# Questions for a nanobody facing a helical target

Target, a DUF2007 domain-containing protein from Flavobacteriaceae: MKDFEKIFEGSSIAAQQIVSILEENNIEPIIKDETESGRLAGFAPKIINNVQVFVHKNELDKGKAIVTSFEQENV
Starting nanobody: QVQLQESGGGLVQPGGSLRLSCAASGSDISTYALGWYRQAPGKQRELVAAISSSGRTKYADSVKGRFTISRDNAKNTVYLQMNSLKPEDTAVYYCTAFDLSSLRLYWGQGTQVTVSS

The target sequence may be one domain of a longer protein. Residues of both chains are numbered sequentially as shown, so the nanobody numbers do not follow an antibody numbering scheme. Every structure and every binding outcome here comes from computer prediction; nothing was measured in a laboratory.

The modelled site lies on the target's helices. One patch holds the target's Ile21, Glu24 and Asn25; the other runs from Asp61 through Ala65, Ile66, Thr68 and Ser69 to Gln72 and Glu73. It mixes greasy spots with polar and acidic ones.

The nanobody meets it with all three binding loops and some framework. In CDR3, Phe98, Leu103 and Leu105 cover Ile21, Ala65 and Ile66. In CDR2, Ser53 hydrogen-bonds to Glu73 and Arg56 to Gln72. Ala33 of CDR1 touches Ser69 and Glu73, while framework Arg45 forms a salt bridge with Asp61.

Each variant below is compared with the parent sequence, meaning the best design so far.

## Ser52→Asn

What happens when a small CDR2 serine becomes the larger, more polar asparagine?

Prediction: the modelled interface deteriorates, and the parent sequence stays as it was. The parent's Ser52 rests against the target's Gln72. Asn52 keeps that contact and adds a side-chain hydrogen bond to the backbone of Gln72. The contacts therefore do not explain the loss; an extra hydrogen bond is no guarantee of a better predicted interface.

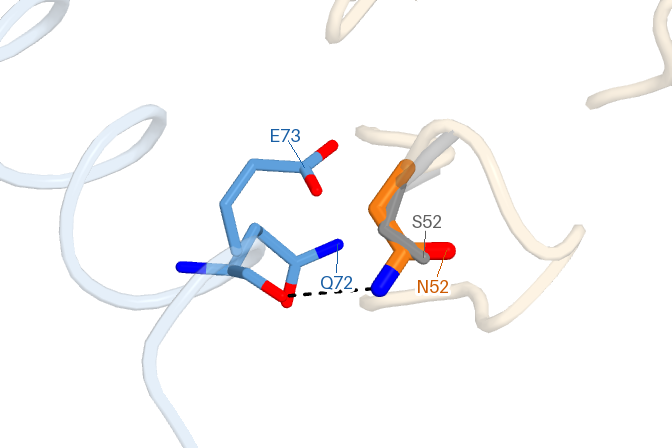
Ser52→Asn beside the target's Gln72 and Glu73, with the old side chain gray, the new one orange and the target's residues blue. Each close-up shows one of several predicted models, with close polar atoms joined by dashes; a bond that most other predictions lack is treated as absent in the text.

## Ser102→Glu

Does it matter if a CDR3 serine gives way to a longer, negatively charged glutamate?

Prediction: hardly at all; the variant is expected to bind about as well as its parent, which is kept. Ser102 sits at the edge of the interface, only just within reach of the target's Glu24, and Glu102 is no closer. Two like charges might be expected to repel, but this pair probably sits too far apart for that to count.

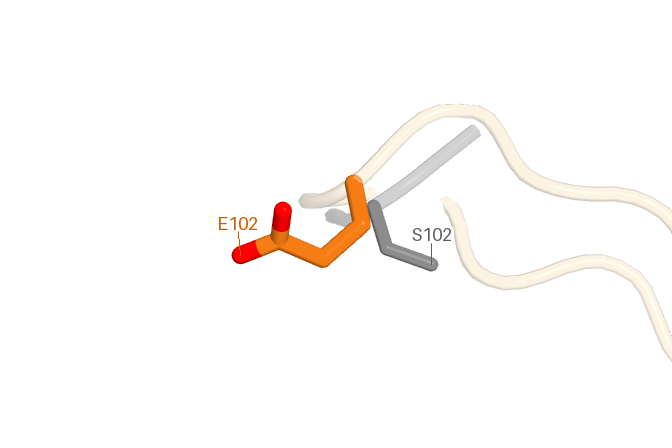
Ser102→Glu, with no target residue close enough to be drawn.

## Arg56→Leu with Leu103→Gln

Two loops change together: CDR2 swaps a charged residue for a greasy one, and CDR3 swaps a greasy one for a polar one. How does the pair fare?

Prediction: the pair is expected to bind far worse, so neither substitution is carried forward. In the parent sequence, Arg56 hydrogen-bonds to Gln72 through both its backbone and its side chain. Leu103 lies against Ile21 and Glu24, and its backbone bonds to Asn25. The model finds no reliable placement for the variant. Leucine cannot replace arginine's side-chain hydrogen bond, which may contribute, but the two effects cannot be separated.

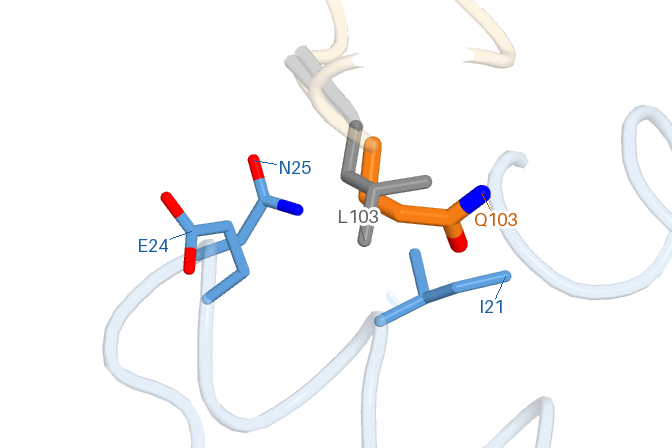
Leu103→Gln laid onto the parent's pose, near the target's Ile21, Glu24 and Asn25.

## Leu100→Glu with Ser102→Phe

Now CDR3 gains a negative charge at one position and an aromatic ring two residues along. What should we expect?

Prediction: a large loss of modelled binding, and the parent sequence remains. Leu100 touches the target's Glu73, while Ser102 is only marginally near Glu24. With both substitutions in place, no trustworthy complex emerges. Glu100 would bring a negative charge towards the acidic Glu73, a plausible source of trouble, although Phe102 may share the blame.

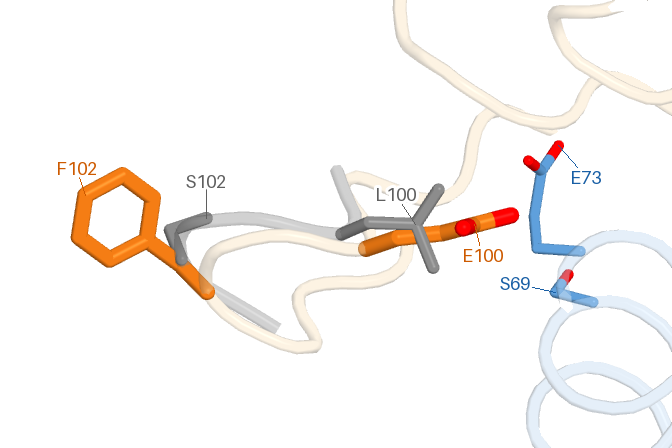
Leu100→Glu and Ser102→Phe laid onto the parent's pose, near the target's Ser69 and Glu73.

## Phe98→Ser

How much rests on one aromatic ring in CDR3, if serine takes its place?

Prediction: a great deal, since the variant is predicted to bind far worse and is dropped. Phe98 lies against the target's Ile21 and Ser69. With Ser98 the model no longer commits to a binding pose. The likely reason is lost hydrophobic surface: serine is small and polar, and offers Ile21 little to hold.

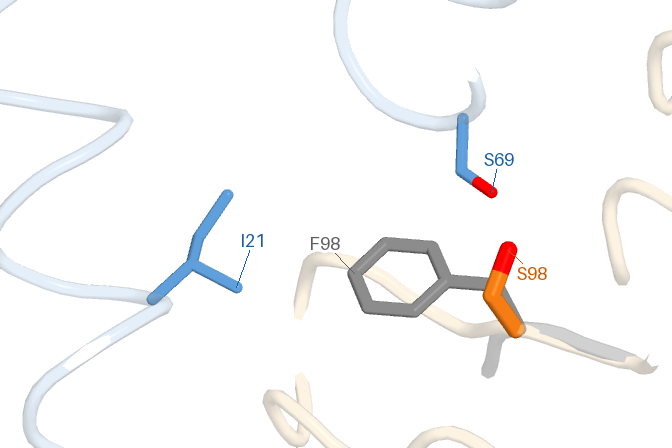
Phe98→Ser laid onto the parent's pose, near the target's Ile21 and Ser69.

## Ala33→Thr with Leu103→Arg

What if CDR1 gains a small hydroxyl-bearing side chain while CDR3 trades leucine for a long, positively charged arginine?

Prediction: the modelled interface improves, and both substitutions enter the parent sequence. Ala33 touched Ser69 and Glu73; Thr33 also reaches Gln72 and hydrogen-bonds to Glu73. Arg103 keeps leucine's contacts with Ile21 and Glu24 and its backbone bond to Asn25, then adds a hydrogen bond to Ser20. Elsewhere, Arg56 gains contact with Gln72 and Leu100 loses Glu73. The new polar groups suit this polar, acidic edge, but the pair alone cannot say which substitution matters more.

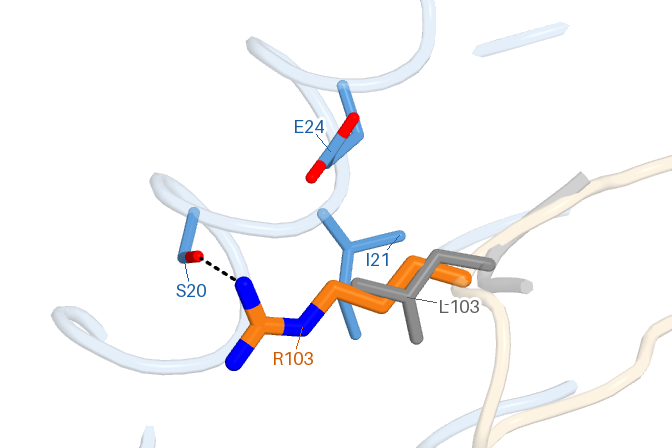
Leu103→Arg beside the target's Ser20, Ile21 and Glu24.

## Leu105→Gly

With Thr33 and Arg103 now in the parent sequence, what if Leu105 in CDR3 is cut back to glycine, which has no side chain?

Prediction: the variant is expected to bind far worse, and Leu105 is retained. Leu105 covers the target's Lys62, Ala65 and Ile66; Gly105 merely comes near Asn25. Framework Trp107 also loses its contact with Asp61. Arg56 gains a side-chain hydrogen bond to the backbone of Glu71, and Leu100 meets Phe70, yet neither makes up the difference. Losing the greasy side chain over Ala65 and Ile66 is the probable cause.

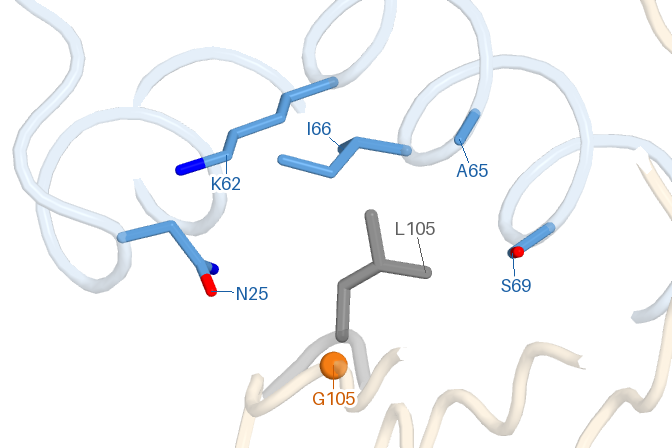
Leu105→Gly, with the target's Asn25, Lys62, Ala65, Ile66 and Ser69.

## Thr33→Trp

Would the largest aromatic side chain serve CDR1 better than threonine?

Prediction: no, the modelled interface deteriorates sharply, and Thr33 stays. In the parent sequence Thr33 touches Ser69, Gln72 and Glu73 and hydrogen-bonds to Glu73. With Trp33, the predicted complex loses its certainty. Tryptophan is far bulkier than threonine, so crowding is a reasonable inference.

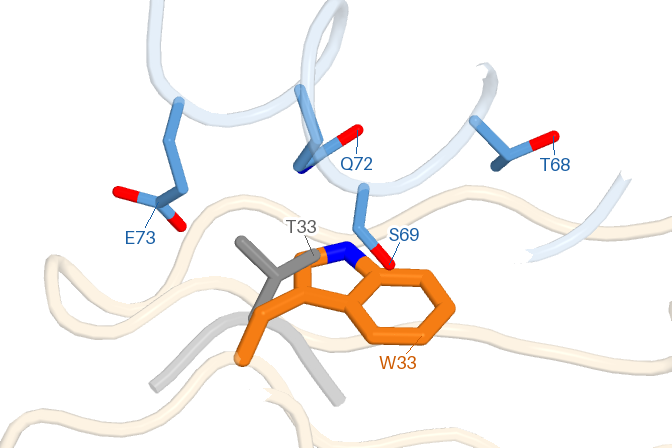
Thr33→Trp, with the target's Thr68, Ser69, Gln72 and Glu73.

## Ser52→Tyr with Leu100→Tyr

Tyrosine is common in antibody binding sites. What do two of them do here, one in CDR2 and one in CDR3?

Prediction: together they are expected to bind far worse, and neither is adopted. This is surprising, because both make new contacts. Tyr52 touches Gln72 and Glu73, and its side chain hydrogen-bonds to the backbone of Thr68; Tyr100 touches Phe70 and Asn74 and hydrogen-bonds to Asn74. Meanwhile Thr33 loses its packing against Gln72 and Glu73, and Leu47 loses Thr68. The bulky rings may displace their neighbours, but the contacts do not fully account for so large a drop.

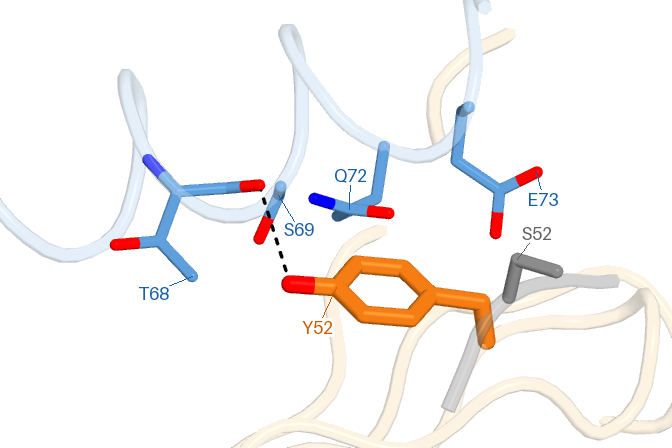
Ser52→Tyr, with the target's Thr68, Ser69, Gln72 and Glu73.

## Ser52→Arg with Leu100→Phe

What if position 52 receives a long positive charge instead, and position 100 a purely hydrophobic ring?

Prediction: this pair also falls far behind in modelled binding, and the parent sequence is unchanged. Ser52 rests against Gln72, while Leu100 makes only slight contact with Ile21, Phe70 and Asn74. The variant yields no dependable arrangement. Arginine is much larger than serine and may not fit, but this pair does not show which substitution does the harm.

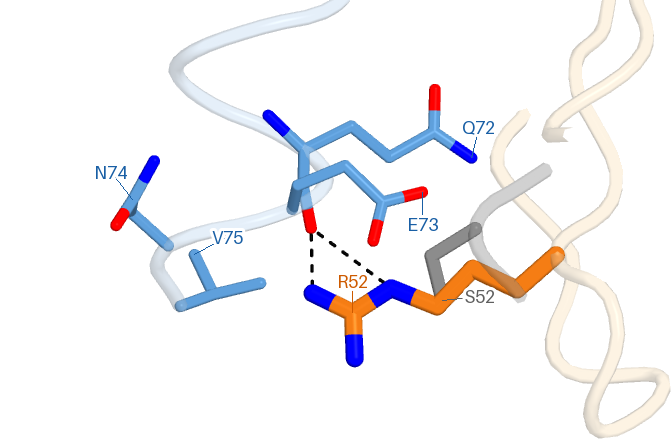
Ser52→Arg, with the target's Gln72, Glu73, Asn74 and Val75.

## Thr33→Tyr with Arg56→Gln

Can CDR1 take a ring that carries a hydroxyl, while CDR2 exchanges arginine for shorter, uncharged glutamine?

Prediction: the variant is predicted to bind far worse, so Thr33 and Arg56 both remain. Thr33 bonds to Glu73. Arg56 bonds to Gln72 through backbone and side chain, and also lies against Gln72 and Val75. The model cannot place the altered nanobody with assurance. Tyrosine's bulk and glutamine's shorter reach are both possible reasons, and nothing here separates them.

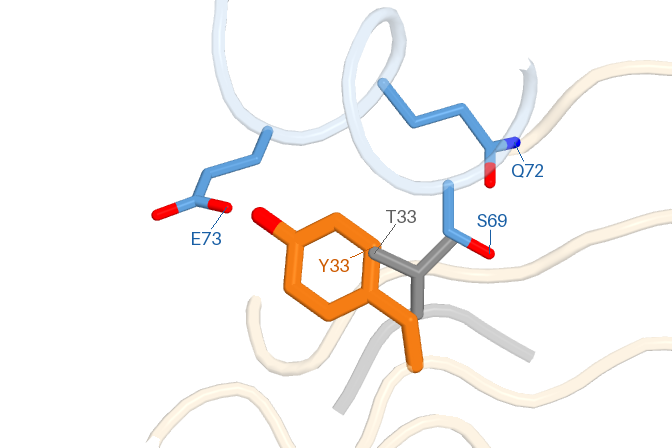
Thr33→Tyr, with the target's Ser69, Gln72 and Glu73.

## Ala50→Leu

Is there room for a larger greasy side chain at position 50 in CDR2?

Prediction: apparently not; the modelled interface becomes far worse, and alanine is kept. Ala50 sits directly against the target's Gln72. Once leucine replaces it, the binding pose is no longer clear. Leucine's extra bulk probably crowds a close contact.

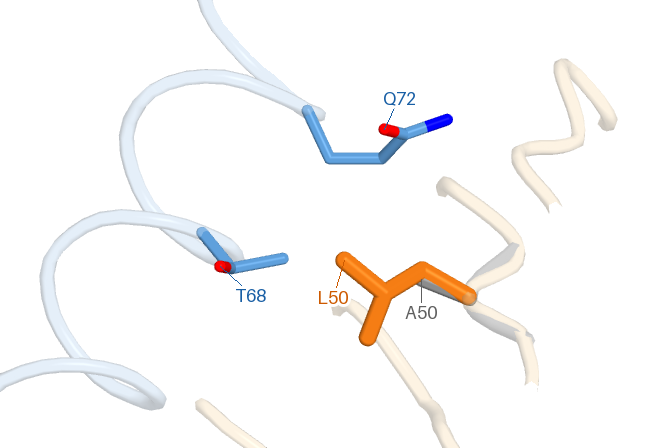
Ala50→Leu laid onto the parent's pose, near the target's Thr68 and Gln72.

## Arg104→Phe

What does CDR3 lose or gain when a positive charge is exchanged for an aromatic ring?

Prediction: the variant is expected to bind worse, though not drastically, and Arg104 is kept. Arg104 forms a salt bridge with the target's Glu24. Phe104 only skirts Glu24 and Asn25, and being uncharged it cannot form that bridge. Neighbouring Arg103 picks up a salt bridge with Glu24, which may soften the loss.

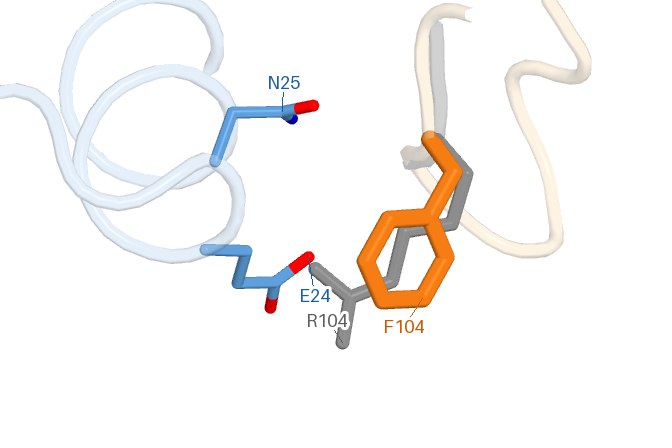
Arg104→Phe beside the target's Glu24 and Asn25.

## Ser52→Arg

Arginine at position 52 has appeared once already, with a partner. What does it do alone?

Prediction: it is enough by itself to make modelled binding far worse, and Ser52 stays. The serine's modest contact with Gln72 gives way to a variant with no settled pose. The earlier pair therefore needs no harm from Phe100 to explain its result, and Phe100's own effect remains unknown. Arginine's size is again the likeliest problem.

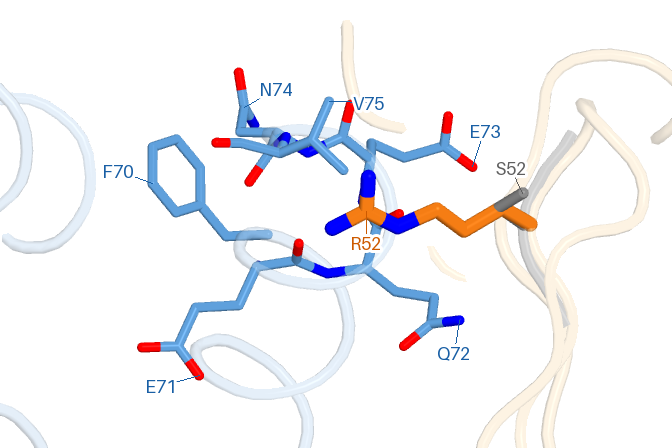
Ser52→Arg laid onto the parent's pose, near the target's Phe70, Glu71, Gln72, Glu73, Asn74 and Val75.

## Ser53→Asp with Arg56→Trp

In CDR2, a neutral serine becomes acidic and a positive arginine becomes a large aromatic. How does the interface respond?

Prediction: it deteriorates severely in the model, and both original residues stay. Ser53 hydrogen-bonds to Glu73 through backbone and side chain, and Arg56 does the same with Gln72. After the change, no convincing complex is found. Asp53 would place a negative charge near Glu73, and Trp56 cannot reproduce arginine's charged, polar end. Either could contribute.

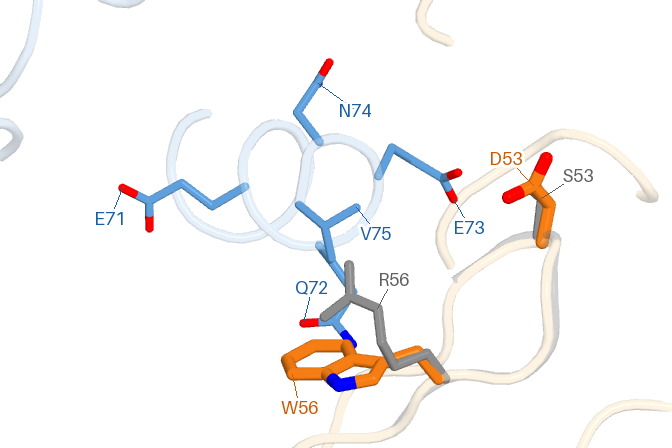
Arg56→Trp and Ser53→Asp laid onto the parent's pose, near the target's Glu71, Gln72, Glu73, Asn74 and Val75.

## Leu105→Phe

Glycine has been tried at position 105. What about a side chain larger than leucine, and aromatic?

Prediction: the modelled interface improves greatly, and Phe105 joins the parent sequence. It keeps leucine's contacts with Lys62, Ala65 and Ile66, and its backbone now hydrogen-bonds to Asn25. Leu100 gains Phe70 and Arg103 gains packing against Ser20, while Thr33 loses its packing against Glu73. A broader hydrophobic surface over Ala65 and Ile66 is the likely benefit, consistent with glycine's poor showing.

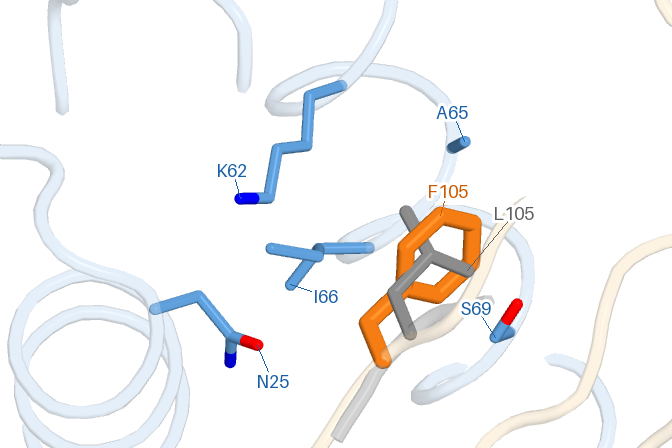
Leu105→Phe, with the target's Asn25, Lys62, Ala65, Ile66 and Ser69.

## Ser53→Tyr

With Phe105 in place, can CDR2 also use a large ring, at position 53?

Prediction: the variant is predicted to bind worse, and Ser53 is retained. Tyr53 keeps the backbone hydrogen bond to Glu73 and lies against that residue, but the side-chain hydrogen bond is gone. Thr33 regains packing against Glu73, whereas Ser52 loses Gln72 and Arg103 loses its hydrogen bond to Ser20. The larger side chain seems to disturb its surroundings.

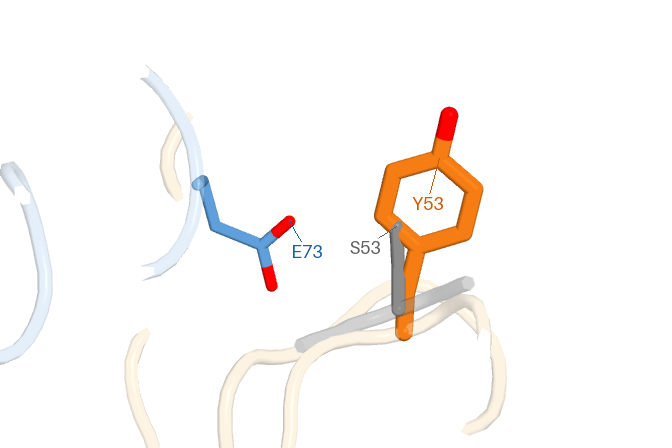
Ser53→Tyr beside the target's Glu73.

## Arg103→Leu

Arg103 arrived together with Thr33. What if leucine returns at position 103 alone?

Prediction: the modelled interface becomes far worse, so Arg103 stays. Leu103 still covers Ser20, Ile21 and Glu24, and keeps its backbone bond to Asn25. What disappears is the side-chain hydrogen bond to Ser20, which leucine cannot make. Arg56 also loses packing against Gln72, while Thr33 gains Glu73. In this parent, at least, arginine itself matters.

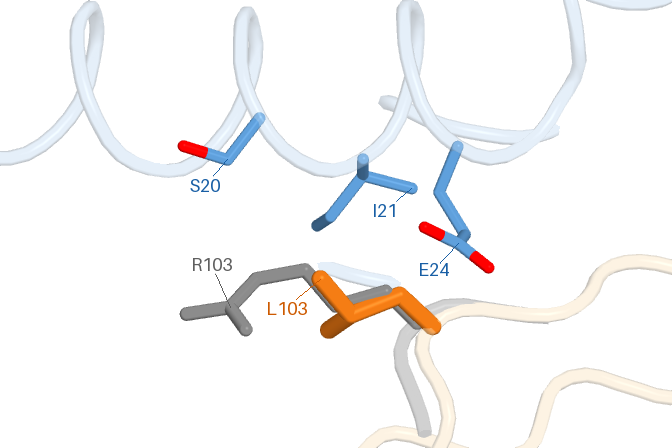
Arg103→Leu beside the target's Ser20, Ile21 and Glu24.

## The best design overall

The overall best is the parent sequence left standing, which differs from the start by Ala33→Thr, Leu103→Arg and Leu105→Phe: QVQLQESGGGLVQPGGSLRLSCAASGSDISTYTLGWYRQAPGKQRELVAAISSSGRTKYADSVKGRFTISRDNAKNTVYLQMNSLKPEDTAVYYCTAFDLSSRRFYWGQGTQVTVSS

It is predicted to bind far better than the starting nanobody, and its modelled interface is confident.

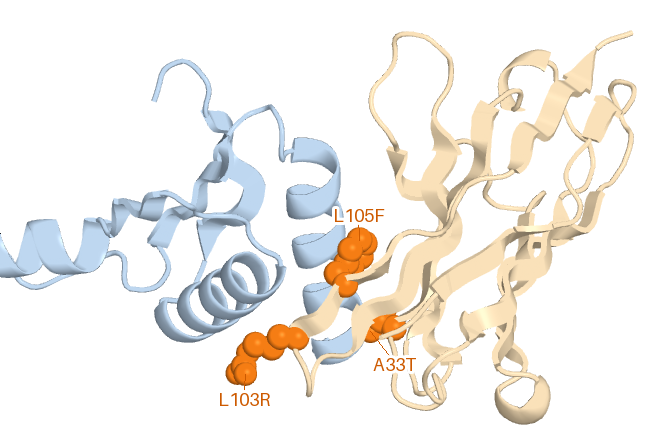
The whole final complex, with the target pale blue, the nanobody pale orange and the side chains that differ from the start shown as orange spheres.

## What this target wants from a binder

The predictions favor hydrophobic side chains in CDR3 over the greasy patches. Position 98 needs more than serine against Ile21, and phenylalanine serves there. At position 105, beside Ala65 and Ile66, phenylalanine does better than leucine, and leucine far better than glycine.

Around these patches, they favor positive and polar groups. Arg103 reaches Ser20, and its value is supported by the substitution back to leucine. Arg104 pairs with the acidic Glu24. Arg56 bonds to Gln72, and all three pairs that replaced it fared badly, though its own share was never isolated. Thr33 bonds to Glu73; it arrived with Arg103, so its separate benefit is also unproven.

Where the nanobody sits close to Gln72 and Glu73, small side chains are favored. Ala50 does not tolerate leucine, nor Thr33 tryptophan. Ser52 loses modestly to asparagine and heavily to arginine, and Ser53 loses to tyrosine. Bulk is the thing to avoid here, even when it brings new contacts. Negative charge near Glu73 is also a poor bet, although acidic residues were tried there only within pairs.

Some questions stay open. Position 102 accepts glutamate without visible effect, so it offers little leverage in that case. Position 100 was changed only alongside other residues. Framework Tyr37, Arg45, Leu47 and Trp107 touch the target but were never varied, so their importance is suggested by contacts alone.